Target, a PqqD family protein from Micromonospora: MTRRVDVTSAVPSVRLDARLRRVGGELIVAGPDHEKAHGREPLTLSYTAEVIFRGIDGSRSLDRISDLVAADFEIPAEEIVDDVVELIDELVHAGVVEYLS

Starting binder, a 126-residue nanobody: QVQLVESGGGLVQAGGSLRLSCAASGRTDRLLKMGWFRQAQGKEREFVATIVWSSGITYYTNSVKGRFTISRDDATNTVYLQMNSLKPEDTAIYYCAALFLLRDEETGEYEYKKYWGQGTQVTVSS

A model of the two together, with the target as the first chain:
């Protein structure tokens, strides 16, 4: 389980070549076009997912992002950390986010 | 409200070097990343290199690793691309890009904003 701690200390960053657009009030995110060949699909972010996404600034660890999101929703961080990790992993898979390290 | 100004392109022989620069002006708080893309004639724009502004961490596309170096000057909000051992396949228009997290004054929420420069031509002759 030591790898879990390593993951939550990781620092995600939005890729400079990610495509971001707002359609009908929803934020849609995708990796660059050439990543489509790897089965990556655009993601439409829910309200909660968008709050998490805005926490990614290239300097915050997953733990720090979880703390910020938890404070915003007025819940304990342990209630949101798994959702944060899951979303950010999905964004990495989609080619939108990368881990710095 | 943000402007990116590239310079440093030109014509160089294979094996030579060029140094590109790109200065960000205007509102530059919450600058997250700057980087370089290139577009060869008849091809799609491709990622070249990026630098995370706060930490200085860098990432490169595979074809330029070991030959290109991205760096920054915090005092002038300027990113550089040192291009060494240039090859004819490096010929392209090189574009500077910057990613910001800017506060929308009306809603108070932060939004990602990406800006592009106008591009600078790099031509590598054999």
């Amino acid at each position: 389980m030591t790898r879990r701690v390593d993951v939550t200390s990781a620092v995600p960053s939005v890729r400079l070549d990610a495509r971001l657009r707002r359609v009908g009030g929803e934020l849609i995110v995708a990796g660059p076009d050439h990543e489509k060949a790897h089965g990556r699909e655009p993601l439409t972010l829910s309200y909660t997912a968008e709050v998490i996404f805005r926490g990614i600034d290239g300097s915050r660890s997953l733990d720090r992002i979880s703390d910020l999101v938890a404070a915003d929703f007025e819940i304990p961080a342990e209630e949101i950390v798994d959702d944060v990790v899951e979303l950010i992993d999905e964004l990495v898979h989609a080619g939108v986010v990368e881990y710095l390290s | 409200q943000v402007q990116l100004v590239e310079s440093g392109g030109g014509l160089v022989q294979a094996g030579g070097s060029l140094r590109l620069s790109c200065a960000a002006s205007g509102r530059t708080d919450r600058l997250l990343k700057m980087g370089w893309f290139r577009q060869a004639q008849g091809k799609e724009r491709e990622f070249v290199a990026t630098i995370v502004w706060s930490s200085g961490i860098t990432y490169y596309t595979n074809s330029v690793k070991g030959r290109f170096t991205i760096s920054r000057d915090d005092a002038t909000n300027t990113v550089y691309l040192q291009m060494n051992s240039l090859k004819p396949e490096d010929t392209a228009i090189y574009y500077c890009a910057a990613l910001f997290l800017l506060r929308d004054e009306e809603t108070g929420e932060y939004e990602y904003k990406k800006y592009w420069g106008q591009g600078t031509q790099v031509t590598v002759s054999s």

The site spans the target's strand and loop residues S13 to A18, strand residues L20 and R22, helical F53 and R54, the I56 to S59 loop, and E98 to L100. Numbering is sequential along each chain rather than by an antibody scheme, and all substitutions are in the binder. Structures and binding effects alike are computed, not measured, and may be mistaken. Each mutant is built on and compared with the baseline, the best design so far.

## Mutant 1

For the binder carrying G35M+S54Q+K114L, association is predicted to be strongly disfavored relative to the baseline. No reliable pose emerges. K114 in CDR3 hydrogen-bonds to the backbone of target L16 and A18, which a leucine side chain cannot do. The other substitutions add bulk near target L16 and G58, so the cause is not isolated.

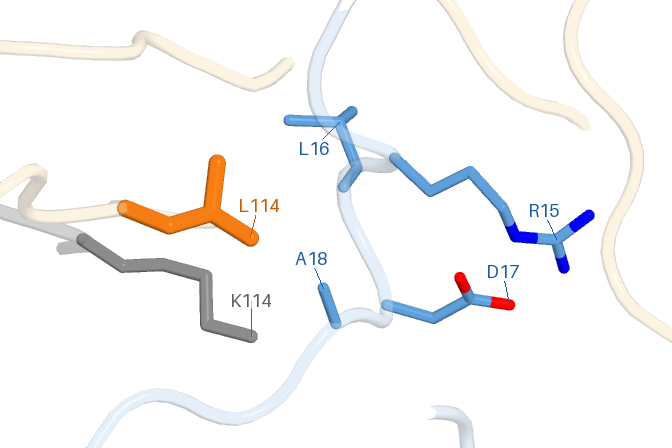
K114L beside target R15 to A18, with the old side chain gray, the new one orange and target residues blue. Only one of the repeated predictions is pictured each time, with dashes for its possible hydrogen bonds; the text follows the consensus of the predictions, so the two can differ.

## Mutant 2

The predicted effect of Y110P is an increase in binding. Both residues only graze target R54, so the contacts do not explain the gain. Proline may help by restricting the CDR3 backbone. This mutant becomes the baseline.

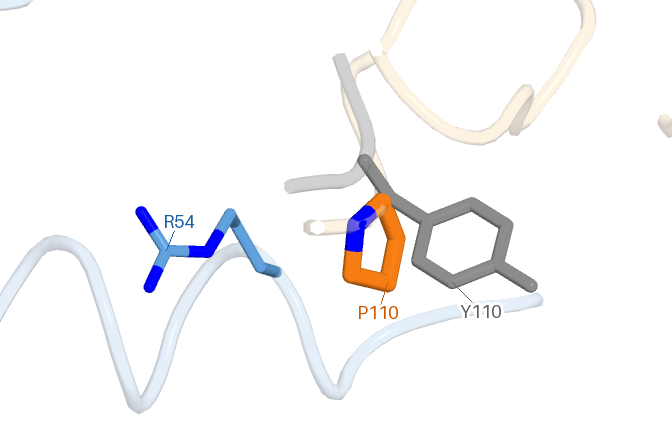
Y110P beside target R54.

## Mutant 3

If L99A+Y112K is introduced, binding is expected to be severely impaired. The complex is no longer modelled with confidence. In the baseline CDR3, L99 rests on target V14, while Y112 packs against target V14, L20, F53 and R54 and hydrogen-bonds to the backbone of F53 and I56. Shortening one side chain and charging the other probably suits this largely nonpolar patch poorly.

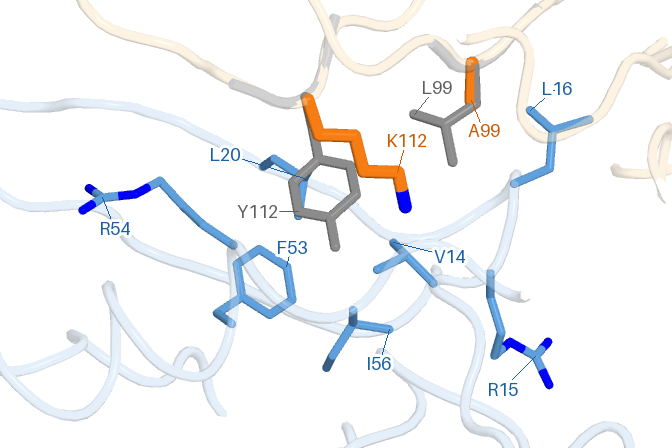
L99A+Y112K laid onto the baseline pose, with target V14, L20, F53 and I56.

## Mutant 4

With P110M+Y112L, the model strongly disfavors association and finds no dependable pose. Leucine keeps position 112 hydrophobic but lacks tyrosine's ring and hydroxyl. Hydrophobicity alone may be insufficient, although the simultaneous loss of P110 confounds that reading.

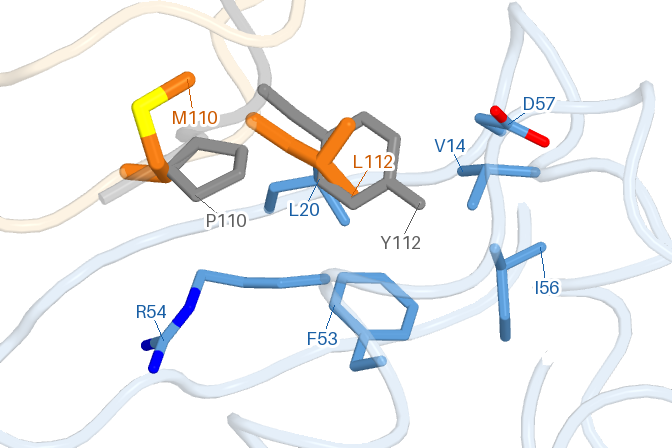
P110M+Y112L near target V14, L20, F53 and R54.

## Mutant 5

The computed change for R30F+L32Y+P110V is a large decrease in binding. In the baseline CDR1, R30 forms a salt bridge with target D57, and L32 packs on the same residue. Two aromatic rings may crowd this loop, and P110 is also lost, but without a credible pose these effects cannot be separated.

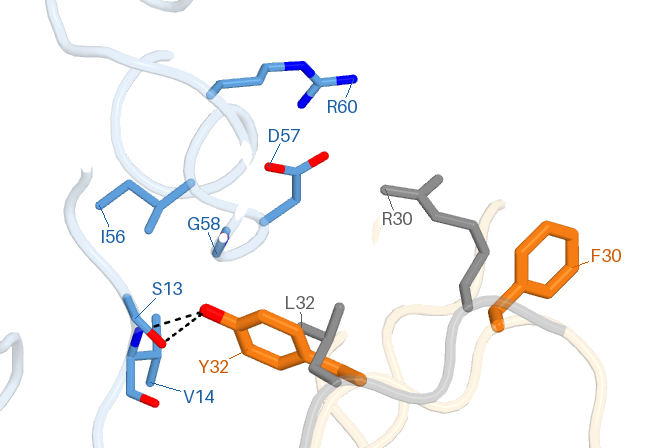
R30F+L32Y near target D57, G58 and R60.

## Mutant 6

Introducing L32N+E109I+Y112T is predicted to impair binding severely. The binder's placement becomes uncertain. L32 lies against target D57, and E109 now only brushes target R54. The likeliest cause is Y112T, since threonine is too short to span target V14, L20 and F53.

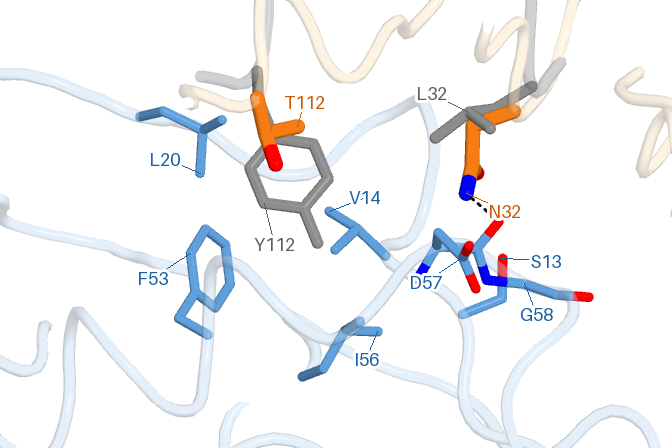
L32N+Y112T near target V14, L20, F53 and D57.

## Mutant 7

For the binder carrying K33R+F100L+K113V, predicted association is favored over the baseline. In CDR1, R33 keeps lysine's hydrogen bonds to target S13 and the V14 backbone, its packing on target L16 and its salt bridge with target E98. It also packs on target R15, plausibly through its longer, flat-ended side chain. Binder positions 100 and 113 make no lasting target contact before or after, though they could act indirectly. All three substitutions are carried forward.

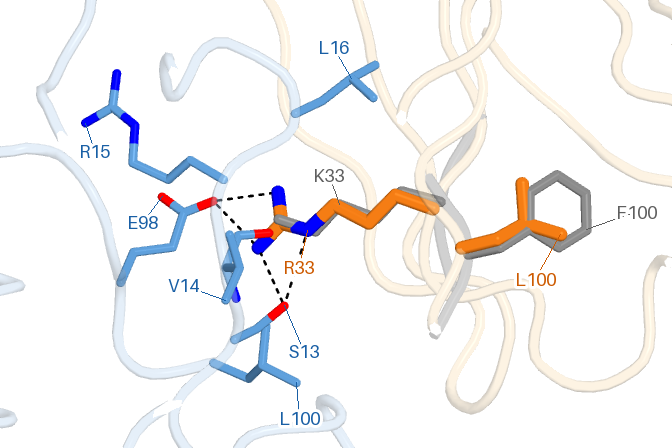
K33R+F100L with target S13 to L16 and E98.

## Mutant 8

Modelled binding decreases sharply for T50V+L101I+E111D. No trustworthy pose remains. In the baseline, T50 in CDR2 packs on target L16, L101 grazes target R54, and E111 pairs with target R22. Aspartate may be too short for that salt bridge, but the other two conservative substitutions could also contribute.

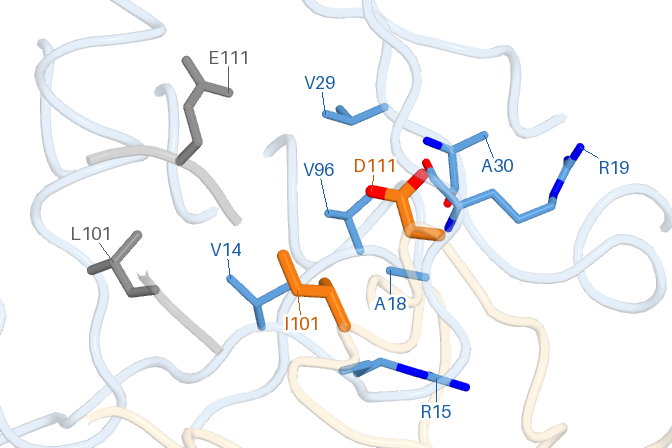
L101I+E111D laid onto the baseline pose, with target V14, R15, A18 and R19.

## Mutant 9

If R30G+L32D is introduced, binding is expected to improve. Glycine gives up the salt bridge to target D57 but removes a positive charge near target R60. D32 trades leucine's packing on D57 for glancing contacts with target S13, V14, D57 and G58. Elsewhere, binder L101 now packs on D57, and Y112 loses its hydrogen bond to target F53. Relieved repulsion or a resettled CDR1 may outweigh the losses. This mutant becomes the baseline.

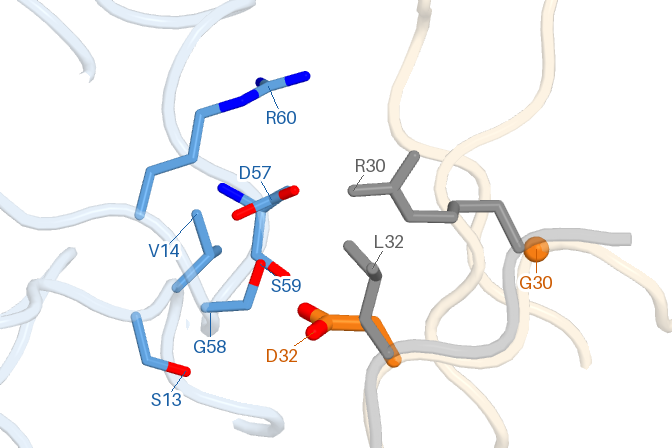
R30G+L32D near target D57, G58 and R60.

## Mutant 10

With D32T+A97S, association is predicted to be favored over the baseline. T32 only skims target D57, and position 97 in CDR3 packs on target L16 as either residue. Removing a carboxylate near D57 may be the benefit, which would imply that mutant 9 improves despite that charge. Both substitutions are kept.

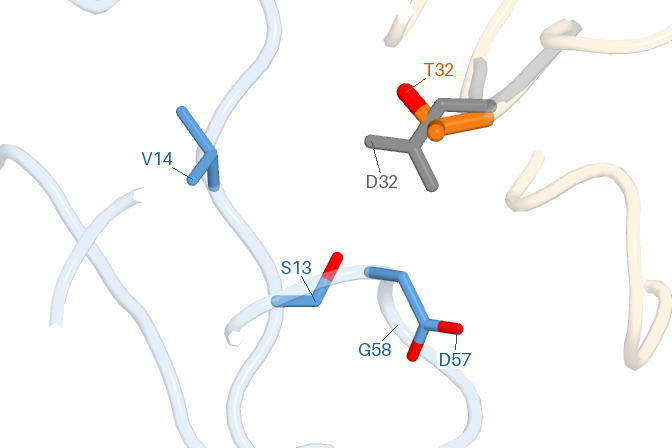
D32T near target S13, V14, D57 and G58.

## Mutant 11

The computed effect of S54T on binding is essentially nil. Serine and threonine at this CDR2 position both hydrogen-bond to the backbone of target G58, so the added methyl appears immaterial. The baseline keeps serine.

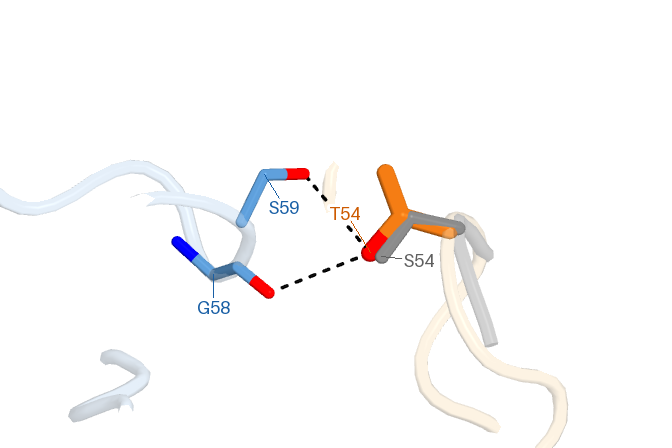
S54T beside target G58 and S59.

## Mutant 12

Introducing S55A+S97A is expected to leave binding about unchanged. A55 in CDR2 loses a faint contact with target L100, while A97 packs on target L16 as serine does. This suggests that the gain in mutant 10 comes mainly from D32T. Neither substitution is adopted.

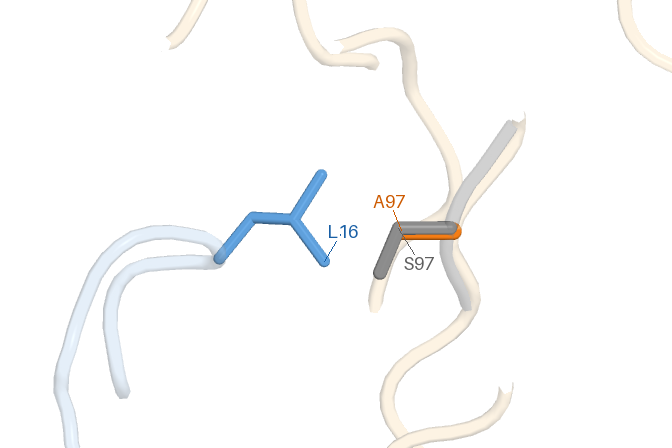
S97A beside target L16.

## Mutant 13

For the binder carrying E109Q, predicted association is on par with the baseline. Both side chains pack on target R54, and binder S54 gains a hydrogen bond to target S59. Although E109 forms a salt bridge with R54 in the starting design, its charge now seems dispensable. The baseline stands.

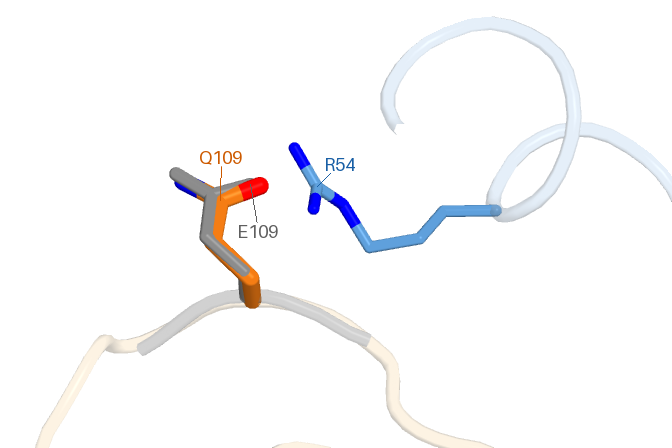
E109Q beside target R54.

## Mutant 14

The predicted change for Y59N+L99F+E109R is a steep decrease in binding. The model cannot place the binder reliably. Asparagine removes the CDR2 ring that covers target E98 and L100, phenylalanine may crowd target V14, and arginine brings a like charge toward target R54. Any of these could be responsible.

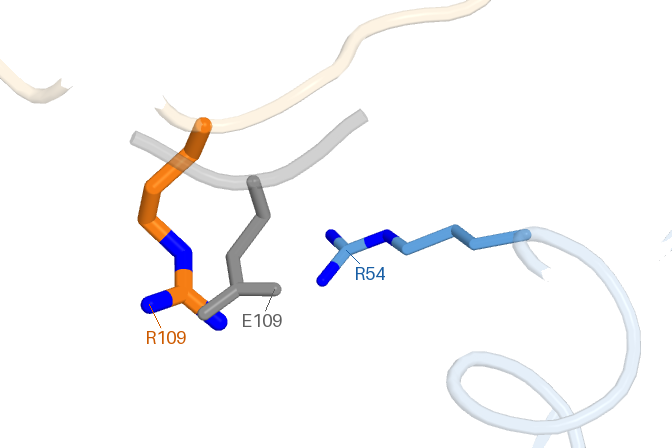
E109R laid onto the baseline pose, beside target R54.

## Mutant 15

If L99I+L101V is introduced, binding is expected to suffer greatly. No convincing pose is found. The baseline leucines pack on target V14 and D57, respectively. Both replacements are nonpolar but branch next to the backbone, suggesting that this stretch of CDR3 is sensitive to shape.

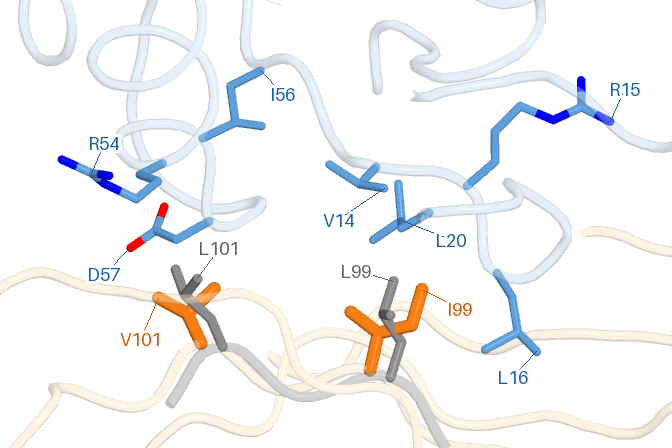
L99I+L101V near target V14, L16 and D57.

## Mutant 16

With T50K+I57V+Y112N, modelled association is strongly disfavored, and the pose is unresolved. Lysine introduces a charge where threonine meets target L16, and valine shortens the side chain resting on target L100. Asparagine probably cannot replace tyrosine's packing on target V14, L20 and F53.

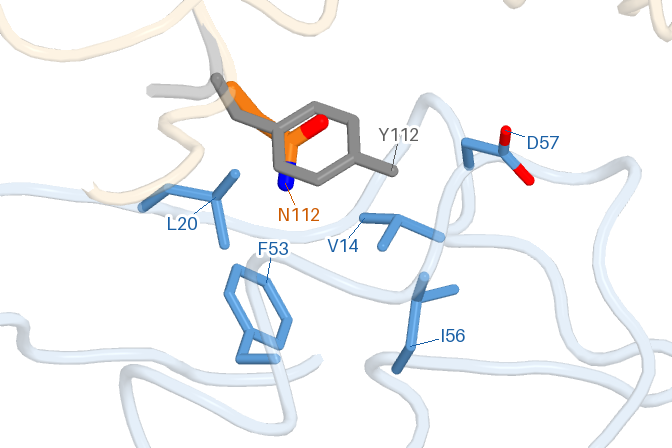
Y112N laid onto the baseline pose, with target V14, L20, F53 and I56.

## Mutant 17

Computed binding falls markedly for S97L+L99I. The binder has no well-defined position. Leucine may be too large where serine or alanine fits against target L16. However, L99I, at the contact with target V14, is shared with mutant 15 and could account for both results.

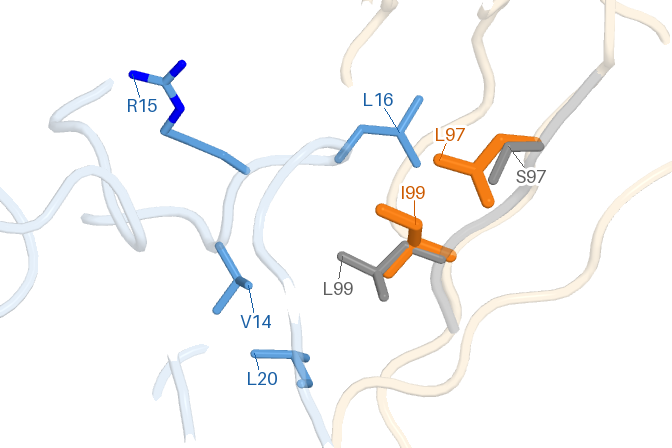
S97L+L99I laid onto the baseline pose, with target V14, L16 and L20.

## Mutant 18

Introducing T32S+Y112K is predicted to weaken binding drastically. No reliable complex is obtained. T32 has only marginal contact with target D57, so the more probable cause is the loss of Y112's nonpolar packing and its hydrogen bond to the target I56 backbone.

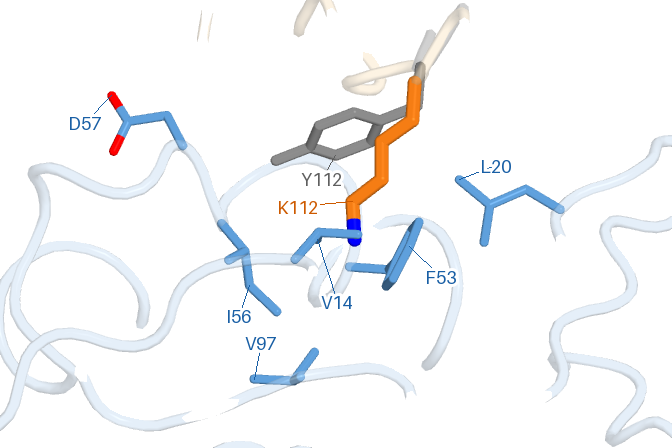
Y112K laid onto the baseline pose, with target V14, L20, F53 and I56.

## Best design and target preferences

The best design is mutant 10: QVQLVESGGGLVQAGGSLRLSCAASGRTDGLTRMGWFRQAQGKEREFVATIVWSSGITYYTNSVKGRFTISRDDATNTVYLQMNSLKPEDTAIYYCSALLLLRDEETGEPEYVKYWGQGTQVTVSS

It differs from the start by R30G+L32T+K33R+A97S+F100L+Y110P+K113V. Its predicted binding is far better, and its interface is modelled with confidence.

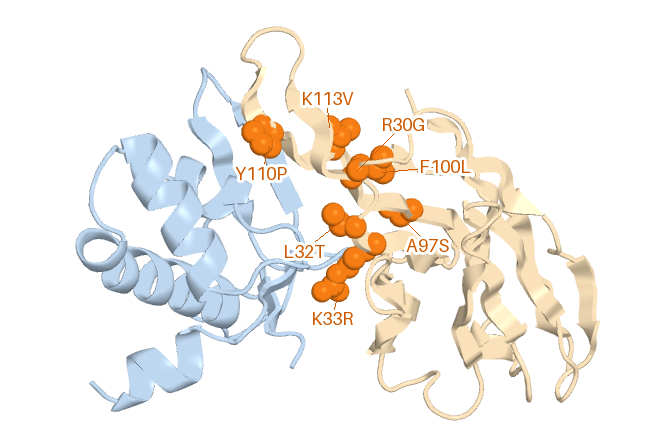
The final complex, with the target pale blue, the binder pale orange and side chains that differ from the start as orange spheres.

The predictions favor tyrosine at binder position 112, against target V14, L20 and F53, and leucine at 99, against V14. Every mutant replacing either loses its pose, although none does so as a single substitution. Target L16 is covered by binder F37, T50 and a small residue at 97, and target L100 by binder V52, I57 and Y59.

Around these nonpolar contacts, the favored binder has R33 reaching target S13, V14 and E98, E111 pairing with target R22 and R54, and K114 bonding to the target backbone at L16 and A18. It also has proline at 110, serine or threonine at 54, and glycine and threonine at 30 and 32. Position 109 accepts glutamate or glutamine.

The predictions argue against replacing Y112 or reshaping L99 and, more tentatively, against bulk at 97, aromatic residues at 30 and 32, and like charges facing target R54, D57 or R60.